The target was protein-L-isoaspartate O-methyltransferase from Hyphomicrobiales, an enzyme that helps repair age-damaged proteins. The site was a mostly helical surface near its N-terminus, with both hydrophobic and charged side chains.

Target sequence: MEFNSHAIAEGEAFVNLFLRLRAKGIDSPRIFSALEQAQRQNFIDPIYADLALNNCIIPISCGEYIERLDDQIILIASLQLEKKHRVLEIGTGSGFTAALMARLAGRVTSIERYKTLCEQARQRFQVLNIDNITLRQADACYGLTGSGPFDRIVIWPSQKSEPQSFMELLAGNGVLVAPVGPANSIQTIVRYSKIGNCFERADMFRVRYQPFIQGIAAVL

Starting minibinder, 63 residues: MEKKYLVSVQRSGGKVSRKEMLASSLTDPDLLDLSRNLELGSARQVQSVEDGDTYILRIYQIR

Predicted structure:
């Protein structure tokens, strides 16, 4: 197969990502296929294109960031997504993680408070012909009334305490993953598994994520 | 004279992603295992499958 210098660099970056994730315990052909097809470069400003497969944060609009790639993949792997699953995502951001999960699950409902981020992600989903994402600009506290249940929930912005209102949206045997801890400090990524009417908690790893903010952001 | 390898990752039926790697940079257990019995100019591989998705990890000794 012939490569130009850009294709060679893309190939090397994917080998690096593949080996890096395996070293972190992610050895999943499904996840590797989803990553290869989601093509993270489509969800970032072109000036950052060379960083698309790097394990770094990347600035996006509204003063927000795409979080470190490997952390996002480890978190998504812990959801154990199946094609039958209905997924709720809080914090669409660039749309990358919604697009990734849409290749692993049946449907993704993704909630974003910022208008600009929501519109950029919507356009990317349309251009990429991703048709199993329901994207909404909403206050996640109130805009989800009557929604659910969901089999898997991921919350990207940090929660000061256990996210009980979101946990109530879980279906039987559902899983929720979220960063829990004080704002402007270090949080723990926590996995909650619903078993009957109870929840099991497993702490995964530490992060410093942006905090959850109530309401809809009307300004860019 | 450190050995050098071409490492490849390919989704079955898909494009091949390649990187040249020196022996000292091989840390993946499958690559280490495959490299132990590899001869110059020869290739070895392993395959993994999950829910119909297949990836092939291949190593070829170039030096």
């Amino acid at each position: 197969m012939e490569f130009n210098s850009h294709a060679i660099a893309e190939g090397e970056a994917f080998v690096n990502l593949f080996l890096r994730l395996r070293a972190k315990g992610i050895d999943s052909p499904r996840i590797f296929s989803a990553l290869e097809q989601a093509q993270r470069q489509n969800f970032i400003d072109p000036i950052y294109a060379d960083l698309a497969l790097n394990n770094c944060i990347i600035p996006i609009s509204c003063g927000e960031y795409i979080e470190r790639l490997d952390d996002q993949i480890i978190l998504i792997a812990s959801l154990q997504l199946e094609k039958k699953h209905r997924v709720l995502e809080i914090g669409t951001g660039s749309g990358f993680t919604a697009a990734l999960m849409a290749r692993l699950a049946g449907r993704v409902t993704s909630i974003e408070r910022y208008k600009t981020l929501c519109e950029q992600a919507r356009q990317r989903f349309q251009v990429l012909n991703i048709d199993n994402i329901t994207l909404r600009q909403a206050d996640a506290c109130y805009g989800l009334t009557g929604s659910g249940p969901f089999d898997r929930i991921v919350i990207w912005p940090s929660q000061k305490s256990e996210p009980q209102s979101f946990m109530e949206l879980l279906a039987g045997n559902g899983v929720l993953v979220a960063p829990v801890g004080p704002a402007n400090s270090i949080q723990t990524i926590v996995r909650y598994s619903k078993i009957g009417n109870c929840f099991e908690r497993a702490d995964m790893f530490r992060v410093r994520y942006q905090p959850f903010i109530q309401g809809i952001a009307a300004v860019l | 004279m450190e050995k050098k390898y071409l490492v490849s990752v390919q989704r079955s039926g898909g494009k091949v992603s390649r990187k040249e790697m020196l022996a000292s940079s091989l840390t993946d257990p499958d690559l280490l295992d495959l490299s132990r019995n590899l001869e110059l100019g020869s290739a070895r591989q392993v395959q993994s499958v999950e829910d119909g998705d297949t990836y092939i990890l291949r190593i070829y000794q170039i030096r």

All structures here were computed, and every effect on binding was a model's judgment of the interface, with nothing measured. Each variant was made from, and compared with, the best so far: the working design.

The first mutation, S48A, changed a serine in the binder's third strand that only grazed target P29. The variant ranked far worse. The binder took up a different pose, with A48 making no lasting target contact. So marginal a contact hardly explained the drop.

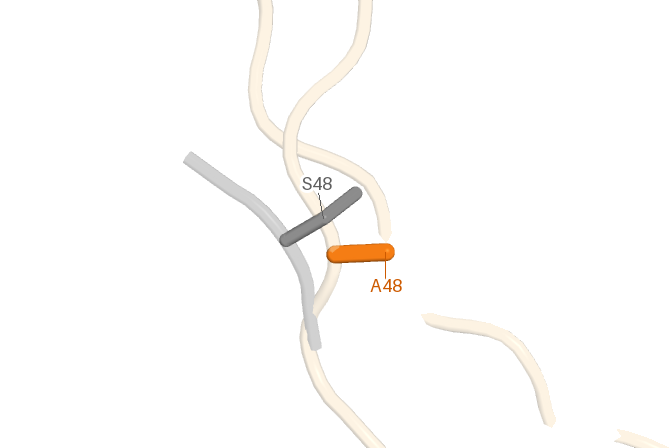
S48A, with old side chain gray and new orange; target residues, blue in close-ups, are too distant to appear. Here and below, any dashes link polar atoms that lie close in one sampled model; only those that persist from model to model count as bonds in the text.

K15S/V49D altered a loop lysine that brushed target E10 and E36, and a third-strand valine that brushed target P29. Predicted affinity fell sharply, and the model could not place the binder reliably. Aspartate may have suited the strand poorly, although neither mutation was tested alone.

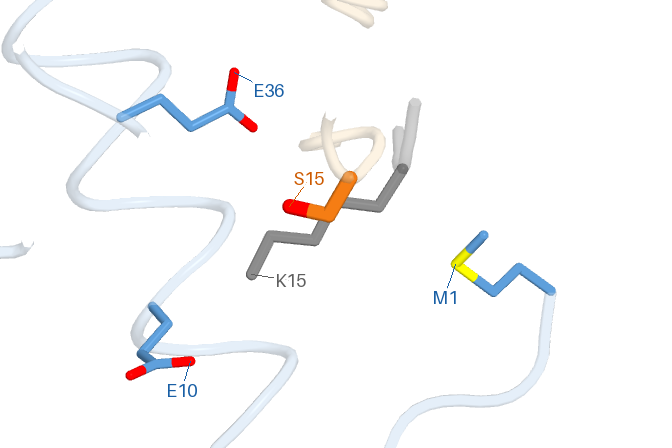
K15S beside target M1, E10 and E36.

D51S/Y55F replaced a loop aspartate salt-bridged to target R30, and a fourth-strand tyrosine lying against target F14, F18, P29, F32 and S33. It scored far below the working design, with no dependable pose. Losing the salt bridge could have mattered, as could losing the tyrosine's hydrogen bonds to target E36 and the F32 backbone.

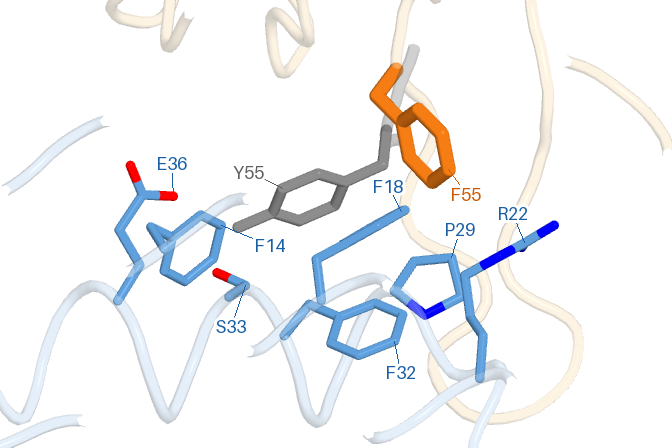
Y55F among target F14, F18, F32 and E36.

S17L/K19N changed the second strand, where S17 rested on target G11 and F14, while K19 lay along target E12 and V15 and hydrogen-bonded to N16. The variant was predicted to bind much more weakly, and its placement was uncertain. Leucine may have crowded the helix, or asparagine lacked lysine's reach.

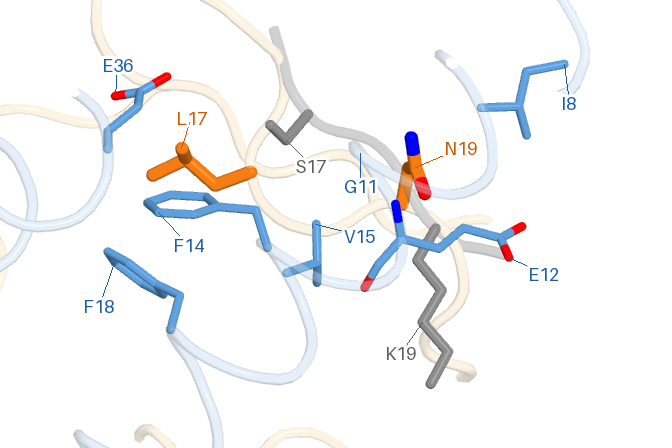
S17L/K19N facing target G11, E12, F14 and V15.

K15L/S17T revisited the lysine near target E10 and E36 and the serine on target G11 and F14. It ranked worse. L15 only skimmed target E36, and T17 kept G11 but lost F14, suggesting that a branched side chain fitted awkwardly there.

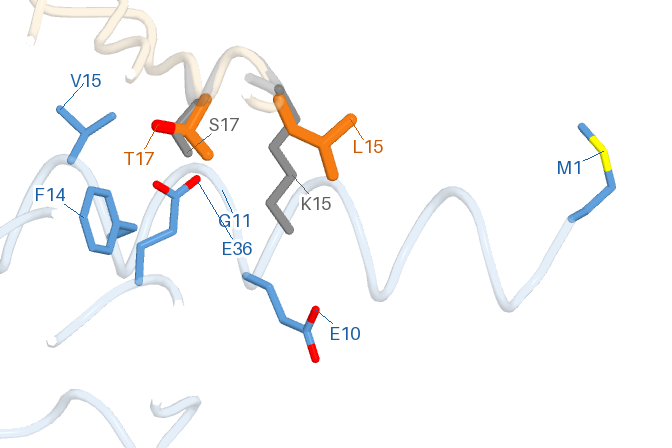
K15L/S17T near target E10, G11, F14 and E36.

K19I/L31A removed the lysine bonded to target N16 and shortened a first-helix leucine touching target L19. By the model, binding became far less likely, and no clear pose emerged. Isoleucine's side chain cannot hydrogen-bond and alanine covers little surface, so either could have been responsible.

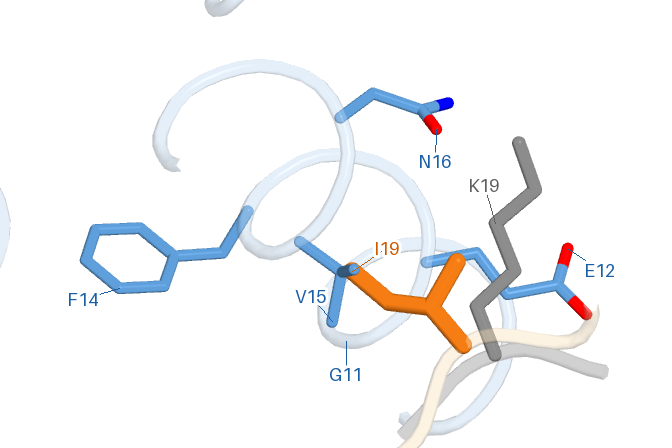
K19I opposite target E12, V15 and N16.

In R11E/R18V, first-strand R11 had touched target S33 and salt-bridged to E36, while second-strand R18 had lightly met target G11, E12 and V15. The pair ranked far worse, leaving the interface unresolved. Repulsion between the new glutamate and target E36 was one plausible cause.

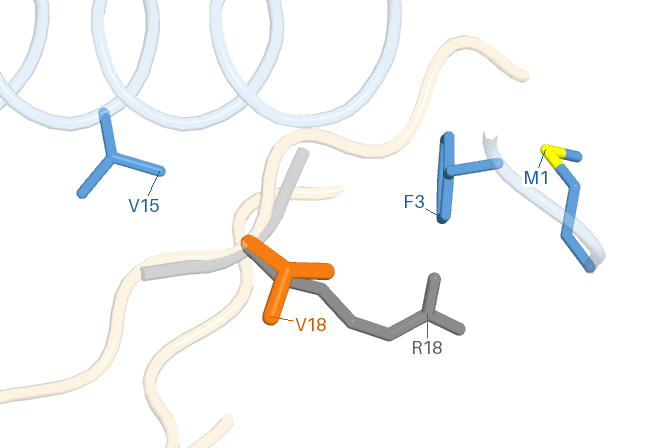
R18V with target M1, F3 and V15.

R11I/S48A replaced that same arginine, the partner of target E36, along with the serine near target P29. Predicted affinity rose greatly, and this became the working design. I11 nestled against target F14, F32, S33 and E36, and A48 settled on P29. Binder Y55 gained target D27, while binder V9 lost target F14. Since S48A alone had done badly, the gain probably came from isoleucine covering the aromatic patch, by itself or in concert with the alanine.

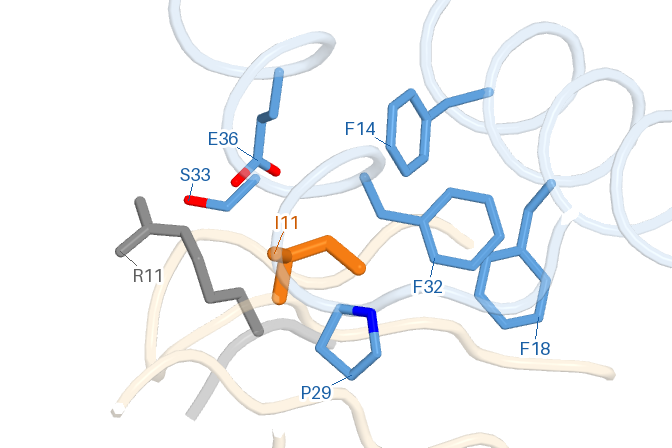
R11I amid target F14, F32, S33 and E36.

D28V changed a loop aspartate that touched target L19 and formed a salt bridge with R22. It scored far below the new working design and could not be positioned with confidence. Hydrophobic surface apparently could not substitute for the charge pair.

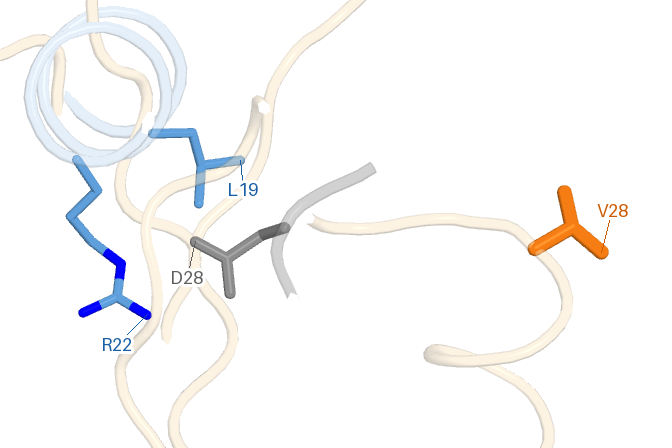
D28V next to target L19 and R22.

I11T/S17P exchanged the isoleucine on target F14 and F32 and the serine on target G11 and F14. Much weaker binding was predicted, without a settled pose. Threonine offers less hydrophobic surface, and proline interrupts a strand's backbone hydrogen bonding; both may have contributed.

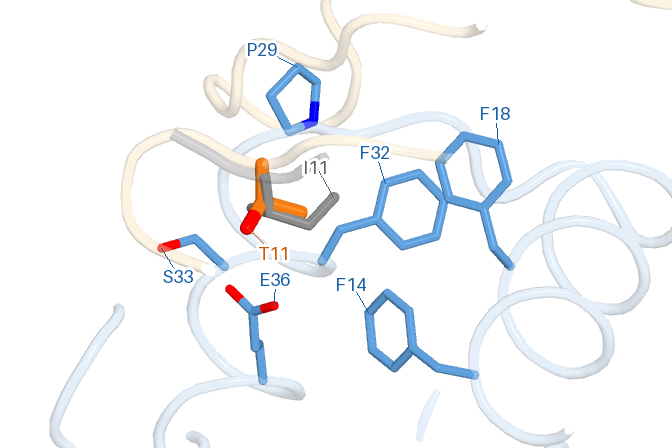
I11T facing target F14, F18 and F32.

I11E/E50I changed that isoleucine together with third-strand E50, which lay across target S28, P29 and R30, hydrogen-bonding to S28 and the R30 backbone. The variant ranked far worse and had no trustworthy pose. It probably put charge against aromatic rings while stripping a polar partner from the target's loop.

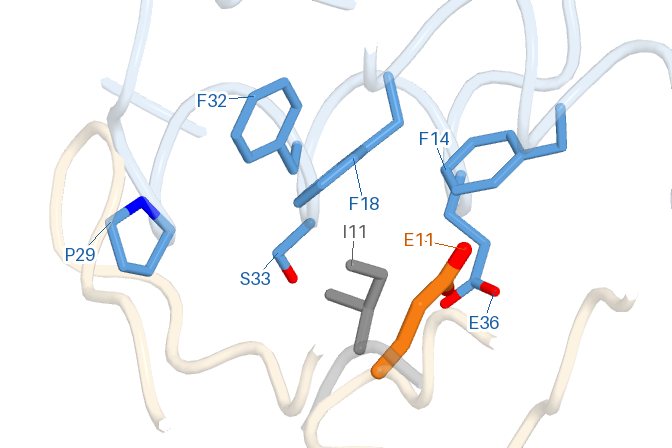
I11E beside target F14, F32 and E36.

S17Y/L57Q enlarged the serine facing target G11 and F14 and replaced a fourth-strand leucine resting on target F18. Predicted affinity dropped steeply, and the binder's position became doubtful. Tyrosine may have been too bulky, or glutamine too polar for the phenyl ring.

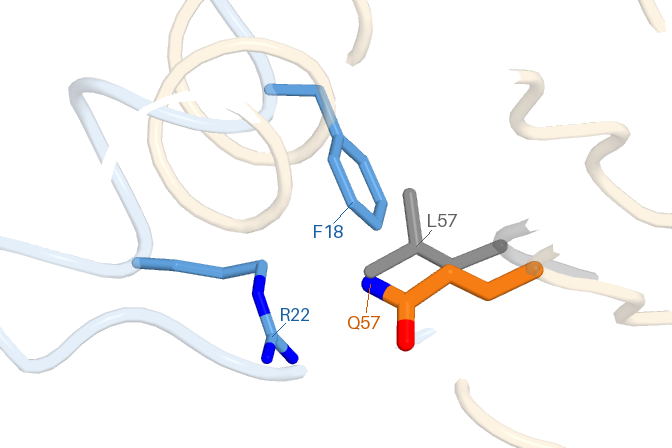
L57Q near target F18 and R22.

K19V/D30Y took away the lysine bonded to target N16 and a first-helix aspartate salt-bridged to target R22. The model judged it far less likely to bind and found no convincing arrangement. Neither replacement could reproduce those polar interactions, which might account for the result.

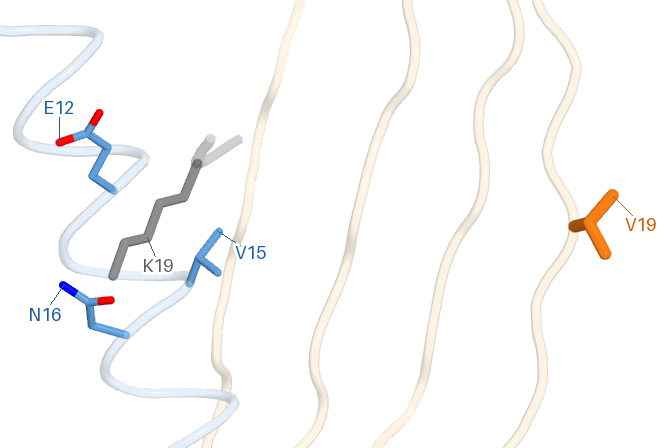
K19V alongside target E12, V15 and N16.

K19W/D51Y put aromatics in place of the lysine along target E12, V15 and N16 and the aspartate paired with target R30. It scored far below the working design, with its docking uncertain. Large rings seemed poor substitutes for charged side chains at one or both positions.

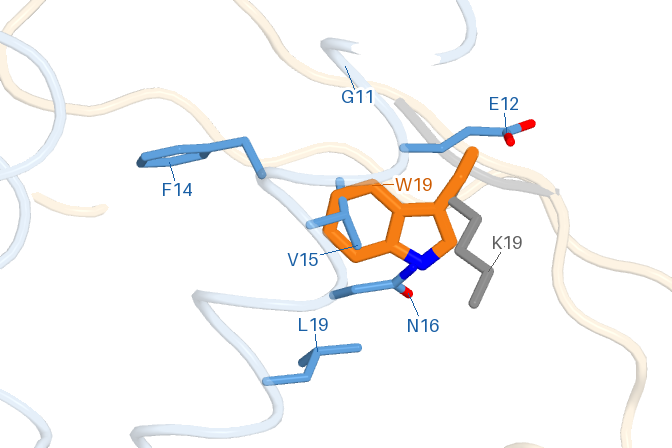
K19W with target E12, V15, N16 and L19.

K4E/D53E changed a first-strand lysine without stable target contact, and a fourth-strand aspartate that touched target P29 and R30 and hydrogen-bonded to S33. It was predicted to bind far more weakly, and no reliable complex formed in the model. The longer glutamate may have overshot target S33, or the charge reversal disturbed the binder itself.

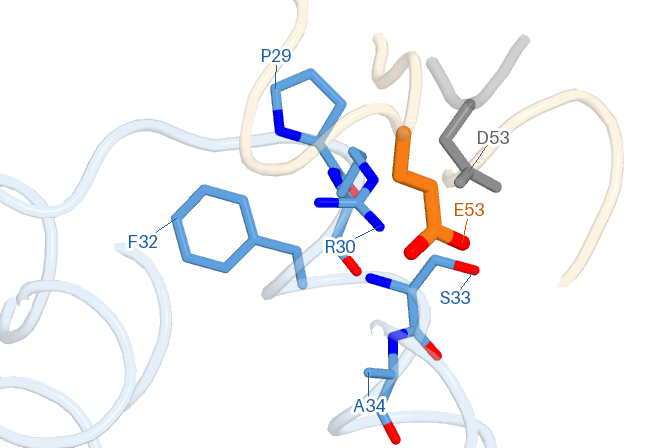
D53E by target P29, R30 and S33.

D28L returned to the loop aspartate contacting target L19 and R22. It ranked far worse, with no well-defined pose. Leucine fared as valine had, strengthening the inference that this position needed aspartate's charge or its fit in the loop.

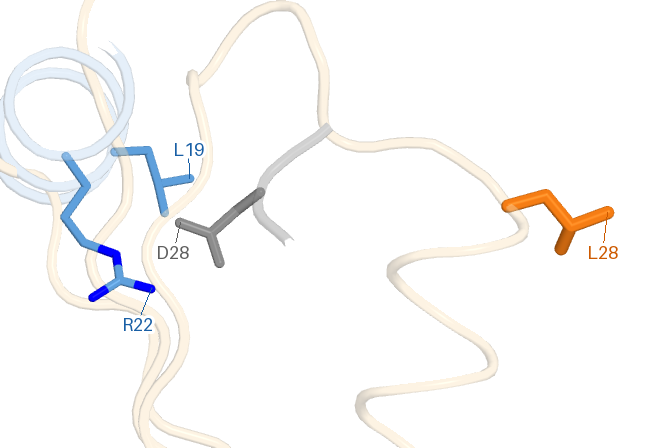
D28L opposite target L19 and R22.

Y60K replaced a fourth-strand tyrosine that had no persistent contact with the target. The variant was predicted to bind more tightly and became the working design. K60 made no regular contact either, although binder V9 regained target F14. The effect was presumably indirect, and the contacts did not establish its cause.

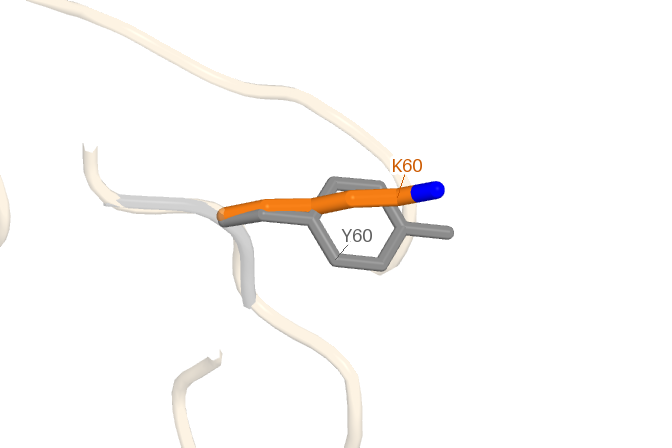
Y60K, with no target residue near enough to draw.

R18A/L57K changed the arginine skirting target G11, E12 and V15 and the leucine on target F18. Predicted affinity fell a long way, and the pose was unresolved. As with glutamine at binder position 57, a polar side chain may have spoiled the packing, though both came with another mutation.

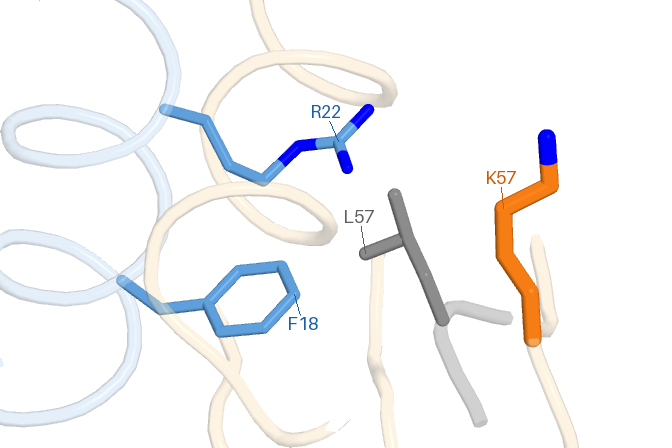
L57K beside target F18 and R22.

The best design overall carried R11I/S48A/Y60K. It ranked far better than the start, and its interface was predicted with confidence.

Final sequence: MEKKYLVSVQISGGKVSRKEMLASSLTDPDLLDLSRNLELGSARQVQAVEDGDTYILRIKQIR

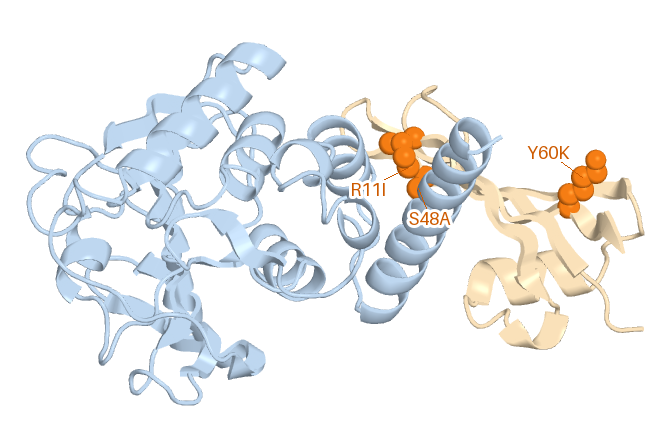
The final complex, with target pale blue, binder pale orange and the R11I/S48A/Y60K side chains as orange spheres.

For this target, the predictions favored a hydrophobic center: binder V9, I11, Y55 and L57 covering target F14, F18 and F32, with binder M21 and L31 on target L19. In the final complex, binder Y55 also hydrogen-bonded to target R22 and D27. Binder A48 was favored only alongside I11, and lysine was preferred to tyrosine at position 60, outside the contacts.

Around that center, they favored keeping a small serine at binder position 17, a long K19 reaching target N16, and acidic side chains: D28 and D30 for target R22, D51 for target R30, and E50 and D53 for hydrogen bonds to target S28 and S33.

The clearest things to avoid were hydrophobic replacements for binder D28. Variants also ranked worse with glutamate or threonine at binder position 11, larger residues or proline at 17, polar residues at 57, or K19 replaced, but those warnings all rested on paired mutations.